# Side-chain replacements in an antibody Fv against a Mangrovimonas protein

The binder, an antibody Fv, covers a patch of strands and loops on a T9SS type A sorting domain-containing protein from Mangrovimonas sp. This surface combines aromatic and aliphatic side chains with a loop carrying glutamate, proline and lysines.

Target sequence, possibly a single domain of the protein: MKIKCYYQNQELTVSSQNTITAIHIYDLNGKVFYAIEPKKNNLTISLIDFNMASSVYIVKVQTQQGNFYKKFFVDKRFN

Starting binder: VH: QVQLQESGPGLVAPSQSLSITCTVSGFSLTDYAVNWVRQPPGKGLEWLGMIIVNGQILYNSALKSRLSISKDNSKSQVFLKMNSLHTDDTARYYCARLTGLYLDYWGQGTTLTVSS VL: DIVLTQSPASLSASVGETVTITCRASGNIDDDLAWYQQKQGKSPQLLVYYASNLADGVPSRFSGSGSGTQYSLKINSLQPEDFGSYYCQHTRRYPWTFGGGTKLEIK

The predicted pose of the binder on its target:
Amino acid sequence: MKIKCYYQNQELTVSSQNTITAIHIYDLNGKVFYAIEPKKNNLTISLIDFNMASSVYIVKVQTQQGNFYKKFFVDKRFN
Amino acid sequence: QVQLQESGPGLVAPSQSLSITCTVSGFSLTDYAVNWVRQPPGKGLEWLGMIIVNGQILYNSALKSRLSISKDNSKSQVFLKMNSLHTDDTARYYCARLTGLYLDYWGQGTTLTVSS
Amino acid sequence: DIVLTQSPASLSASVGETVTITCRASGNIDDDLAWYQQKQGKSPQLLVYYASNLADGVPSRFSGSGSGTQYSLKINSLQPEDFGSYYCQHTRRYPWTFGGGTKLEIK
């Protein structure tokens, strides 16, 4: 299972060999900030339009073959 | 089964306010964002805004000063409010679920007529 | 704001023909494009998501294609139930605008 996930230029990019069935973004308190069910192997989610505090967030990428988690940092000064 | 159903006042006078309720079933508002879309008679679709799972709202900037979206997760309801109605606000109003970056479930829509 | 320009605005075609509807974006939307069908008096229904993926239950005579700023919806072997209006929508950046629509009339 190969998943690439990175946050750059206020965009979260996810690439997977397997179809992505769900993406959840959590804040530091573990609450879901954003959730979608893309049904696609590759996508980019723009976060530029959302009001997000400068903080660490966690993205969960769910596929039929398993889940992948990554921390990413949002810097409010660049929004 | 996923369902959305809009309910509203039907007929409203100009300058008054609109309140439309979207009642959802088959999914939780803590798991999915809900969008509002309207369609004037004989015309195309206009995106009004959405409320995401954490309660943050994105508005169509052209309507932002008159438009308010809110929800009650425990009642499975999303609310659209619009002030200072004009006859141009006459339209069918829809709520729709954001599943991926697409809207796969829509309500039947409710018609608002703004007339003296 | 990203503006979607659909063409044609209206189209007449016969059963069995192949038709193509186009959607041009004013900026790159990187396949964040959906197509909807709206039959008269009904709610819109999703046909295509992410430019080329058919929604569940959509007949294989429908197909979406394109990339960047240019997208198309193609209907092979047009059937009587295909008449109605078709809309593209992008979800790349706020606001999530719709195209102006294409009305498909069956001769």

All structures and binding effects described here are computed predictions, not experimental findings. Residues are numbered sequentially along each chain, without an antibody numbering scheme.

At the start, heavy CDR2 lies against target Val32, Phe33, Tyr34 and Phe50, while heavy CDR1 and CDR3 converge on target Glu37. The light chain meets target Pro38 to Lys40, Glu11, Ile48 and Asp49.

## 1. Heavy Thr99Ser

Heavy Thr99, in CDR3, hydrogen bonds with target Glu37, backbone to backbone. If Thr99Ser is tested, it is expected to come out far behind the starting design. No reliable binding mode emerges. Serine has the same backbone groups, so the missing methyl may matter for loop shape.

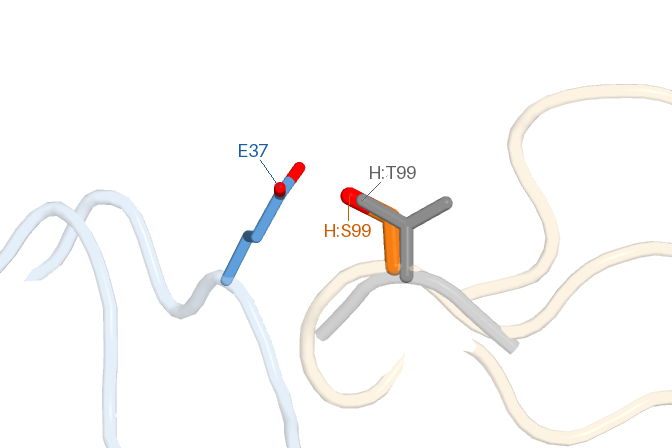
Heavy Thr99Ser beside target Glu37, with the old side chain gray, the new one orange and the target blue. Here and below, any dashes link polar atoms that lie close in one sampled model; the discussion ignores those that don't recur across predictions.

## 2. Heavy Arg97Phe

Heavy Arg97, at the base of CDR3, only grazes target Glu37. In silico, Arg97Phe should sharply lower affinity. The variant cannot be placed with confidence. Arginine may support the loop or offer favorable charge near the glutamate, roles a neutral ring would fill poorly.

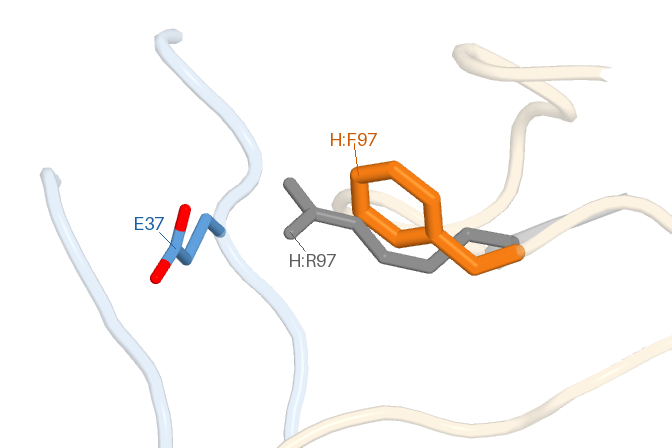
Heavy Arg97Phe near target Glu37, overlaid on the earlier pose.

## 3. Heavy Asn54Tyr and heavy Tyr102Phe

Heavy Asn54 in CDR2 rests against target Phe33, and heavy Tyr102 in CDR3 hydrogen bonds to the backbone of target Glu37. The prediction places Asn54Tyr with Tyr102Phe far below the best design so far. The new contacts are unresolved. Added bulk at heavy 54, the lost hydroxyl at heavy 102, or both could be responsible.

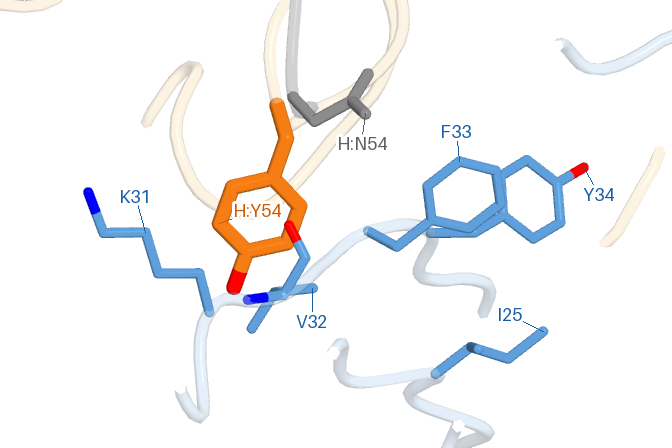
Heavy Asn54Tyr overlaid on the earlier pose, near target Val32, Phe33 and Tyr34.

## 4. Heavy Tyr102Ser and light Tyr49Leu

Heavy Tyr102 bonds to the target Glu37 backbone, while light Tyr49, a framework residue, lies against target Lys39. The call for Tyr102Ser with Tyr49Leu is that predicted binding is steeply down. No dependable arrangement is found. Serine probably cannot reach as far as tyrosine, and leucine offers the lysine no flat ring, but these effects cannot be separated.

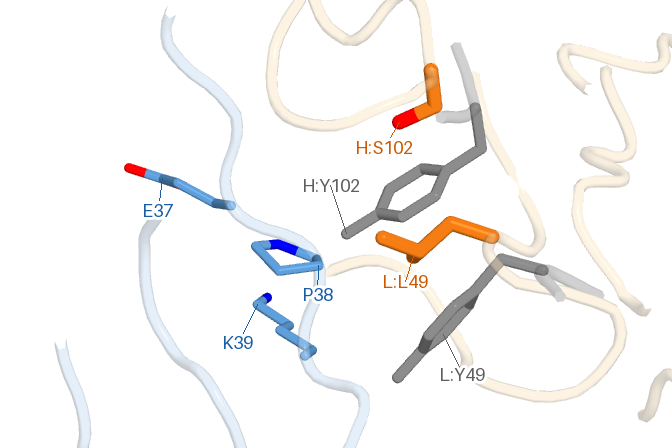
Heavy Tyr102Ser and light Tyr49Leu with target Glu37, Pro38 and Lys39.

## 5. Heavy Arg97Val

A short, branched side chain replaces heavy Arg97, which is in marginal contact with target Glu37. Arg97Val is expected to lower affinity greatly. The binder's placement becomes uncertain. Since valine and phenylalanine both fare poorly, the loss of arginine's charge or hydrogen bonding is a likelier cause than size alone.

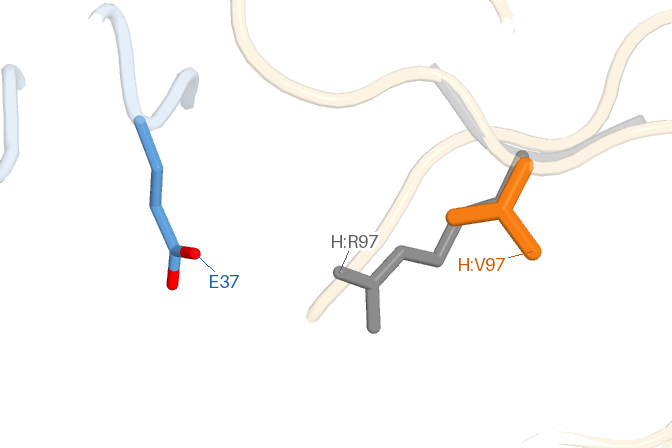
Heavy Arg97Val and target Glu37, shown in the earlier pose.

## 6. Heavy Arg97Tyr and light Asp56Thr

Heavy Arg97 brushes target Glu37, and light Asp56 in CDR2 just reaches target Lys39. What Arg97Tyr with Asp56Thr does to predicted binding, relative to the best design so far, is reduce it.

Neither new residue holds a consistent contact with the target. Elsewhere, light Asp32 gains a salt bridge to target Lys40, and heavy Ile52 loses its packing against target Phe33. The result fits a preference for arginine at heavy 97, although the light replacement may contribute.

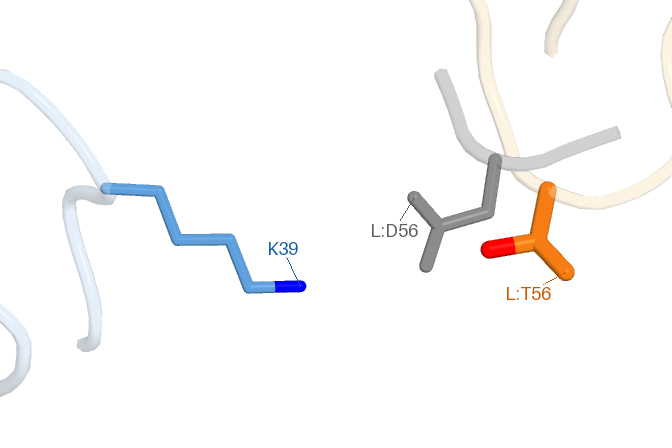
Light Asp56Thr with target Lys39.

## 7. Heavy Tyr102Lys

A flexible, charged side chain replaces heavy Tyr102, a hydrogen bond partner of the target Glu37 backbone. If tested, Tyr102Lys is expected to finish far behind the best design so far. The model yields no trustworthy complex. Lysine can donate hydrogen bonds, but it probably lacks the rigidity to hold its donor in place.

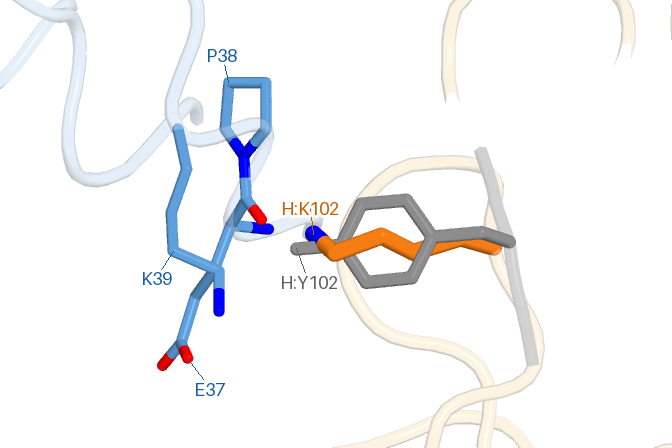
Heavy Tyr102Lys superimposed on the earlier pose, with target Glu37, Pro38 and Lys39.

## 8. Light Tyr50His

Light Tyr50, in CDR2, sits against target Pro38 and Lys40. In silico, Tyr50His should lower affinity substantially. The binder adopts a different pose, in which the histidine only skims target Tyr69. A smaller, more polar ring may cover the proline and the lysine's hydrocarbon stem too poorly to preserve the original orientation.

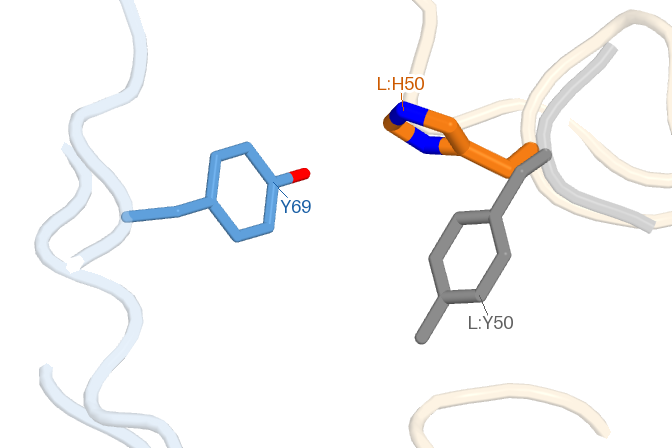
Light Tyr50His near target Tyr69, with the old binder overlaid on the new pose.

## 9. Heavy Tyr32Glu and heavy Thr99Ile

Heavy Tyr32 in CDR1 lies against target Glu37 and hydrogen bonds to it, while heavy Thr99 pairs with that residue's backbone. Modelling puts Tyr32Glu with Thr99Ile far below the best design so far. No clear interface results. The new glutamate may repel target Glu37, and isoleucine may disturb CDR3, but neither effect is isolated.

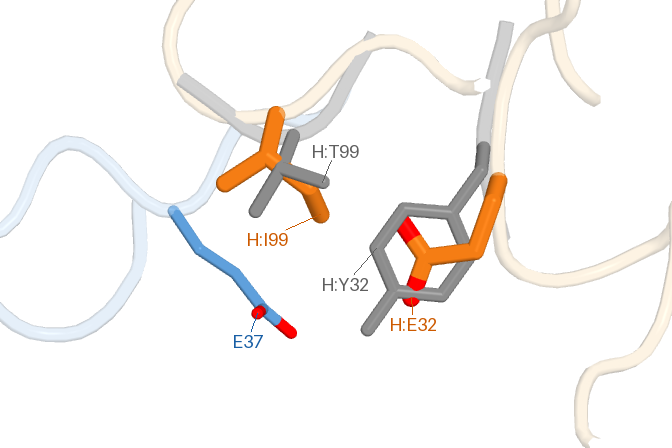
Heavy Tyr32Glu and Thr99Ile around target Glu37, overlaid on the earlier pose.

## 10. Heavy Met50Phe and heavy Leu101Trp

Heavy Met50 in CDR2 contacts target Phe50, and heavy Leu101 in CDR3 contacts target Ile36. For Met50Phe with Leu101Trp, the call is a large drop in predicted binding. The bound geometry is uncertain. Both replacements remain hydrophobic but add rigid bulk, so either could overfill its space.

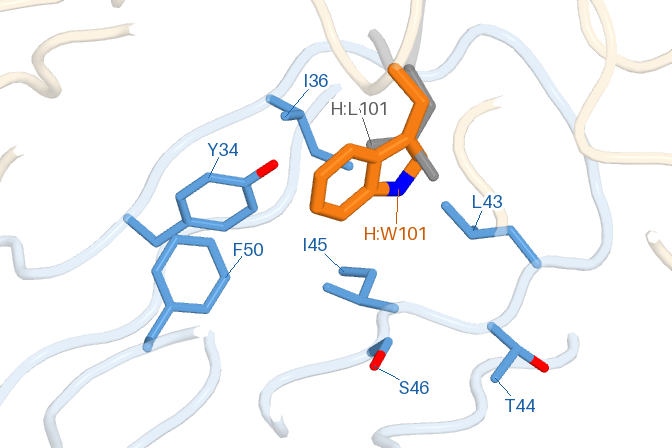
Heavy Leu101Trp in the earlier pose, among target residues including Tyr34, Ile36 and Phe50.

## 11. Heavy Gly100Gln

Heavy Gly100, in CDR3, makes glancing contact with target Ile36, Glu37 and Pro38. Gly100Gln is expected to weaken affinity severely. The variant has no well-defined position on the target. Glycine may allow a close approach, or a backbone turn, that glutamine cannot.

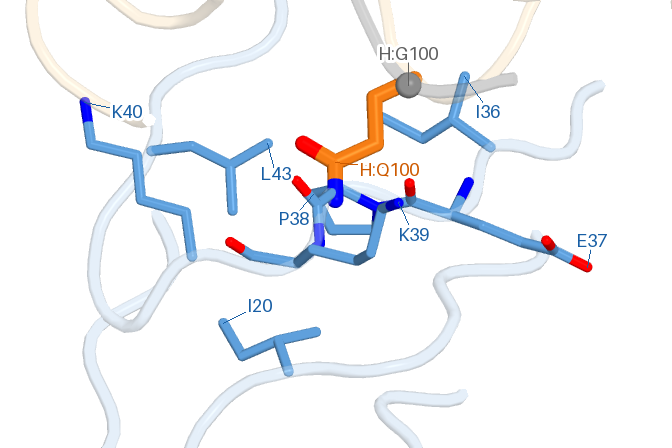
Heavy Gly100Gln superimposed on the earlier pose, near target Ile36, Glu37 and Pro38.

## 12. Heavy Asp31Ser

Heavy Asp31, in CDR1, scarcely reaches target Ala35. What Asp31Ser does to predicted binding is improve it over the starting design, and the replacement is carried forward. Serine makes the same faint contact, so the contacts do not explain the gain. Removing negative charge in the neighborhood of target Glu37 is one possibility.

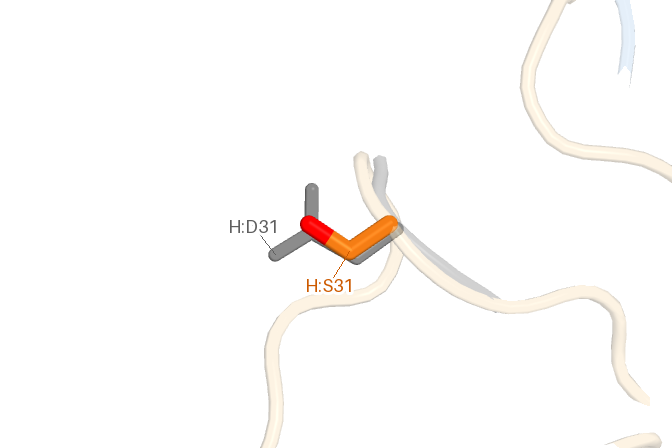
Heavy Asp31Ser, with no target residue close enough to be drawn.

## 13. Heavy Thr99Ser

Thr99Ser is now made alongside heavy Ser31, again replacing a residue that pairs with the target Glu37 backbone. If tested, it is expected to come out behind the best design so far.

Serine keeps the backbone pairing and adds a side-chain hydrogen bond to the Glu37 backbone, with which heavy Gly100 also pairs. These additions do not account for the decline. Threonine's branching may restrain the loop in a way that matters more.

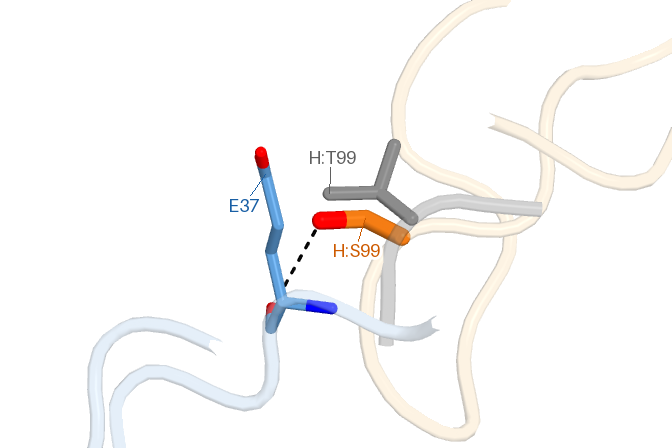
Heavy Thr99Ser next to target Glu37.

## 14. Heavy Tyr102Phe

This replacement removes only the hydroxyl through which heavy Tyr102 bonds to the target Glu37 backbone. In silico, Tyr102Phe should cut affinity far below that of the best design so far. No convincing complex is obtained. Taken with the serine and lysine variants, this suggests that the site needs a hydroxyl held at the reach of an aromatic ring.

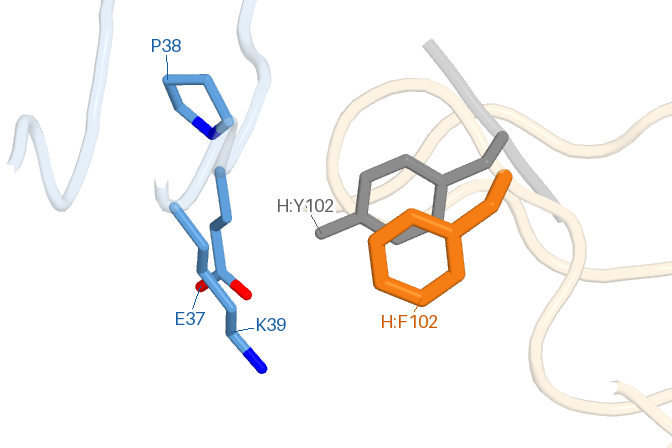
Heavy Tyr102Phe with target Glu37, Pro38 and Lys39.

## 15. Heavy Asn54Gly and light Tyr94Phe

Heavy Asn54 rests on target Phe33. Light Tyr94, in CDR3, lies against target Asp49 and Phe50, and its backbone hydrogen bonds to Asp49. The prediction places Asn54Gly with Tyr94Phe above the best design so far, and both replacements are kept.

Heavy Gly54 now hydrogen bonds with target Phe33, backbone to backbone, perhaps because glycine lets the loop turn more freely. Light Phe94 retains the tyrosine's contacts, suggesting that this hydroxyl is dispensable. Neither replacement can be credited alone.

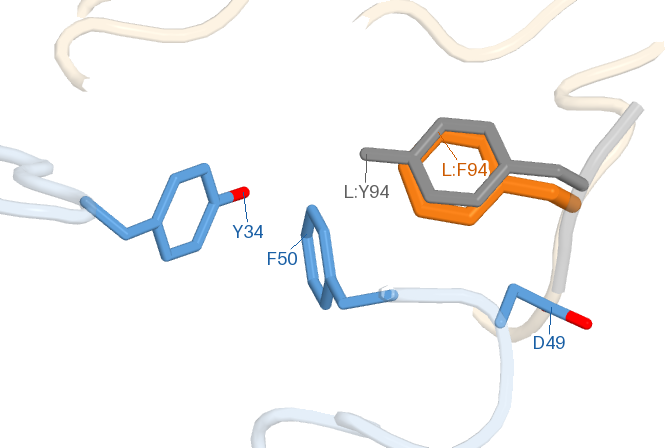
Light Tyr94Phe with target Tyr34, Asp49 and Phe50.

## The resulting design and the target's preferences

The best design overall carries heavy Asp31Ser, heavy Asn54Gly and light Tyr94Phe. It is predicted to bind far better than the start, with a confidently modelled interface.

Final binder: VH: QVQLQESGPGLVAPSQSLSITCTVSGFSLTSYAVNWVRQPPGKGLEWLGMIIVGGQILYNSALKSRLSISKDNSKSQVFLKMNSLHTDDTARYYCARLTGLYLDYWGQGTTLTVSS VL: DIVLTQSPASLSASVGETVTITCRASGNIDDDLAWYQQKQGKSPQLLVYYASNLADGVPSRFSGSGSGTQYSLKINSLQPEDFGSYYCQHTRRFPWTFGGGTKLEIK

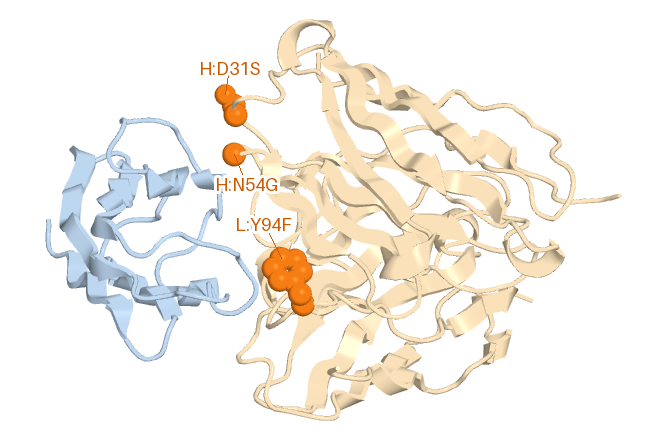
The final complex, with the target pale blue, the binder pale orange and side chains that differ from the start as orange spheres.

The predictions favor a binder centered on target Glu37. Heavy Tyr32 hydrogen bonds to this residue, while the heavy Tyr102 hydroxyl and the backbones of heavy Thr99 and Gly100 engage its backbone. Arginine is preferred at heavy 97 despite little direct contact.

Aliphatic heavy Ile52, Val53, Leu58, Leu98 and Leu101 cover the hydrophobic surface of target Val32, Phe33, Tyr34, Ile36 and Phe50, and polar heavy Gln56 bonds to the target Asn51 backbone. The rings of light Tyr49 and Tyr50 cover target Pro38 to Lys40. Light Asp56 and Arg92 form salt bridges with target Lys39 and Glu11, respectively.

The predictions also favor a small, neutral serine at heavy 31, and glycine at heavy 54 together with phenylalanine at light 94. They disfavor removing the heavy Tyr102 hydroxyl, trimming heavy Thr99, placing glutamine at heavy 100 or histidine at light 50, and enlarging heavy 50 and 101 together. Above all, they favor leaving heavy CDR3 intact, since every design that alters it is predicted to bind less well.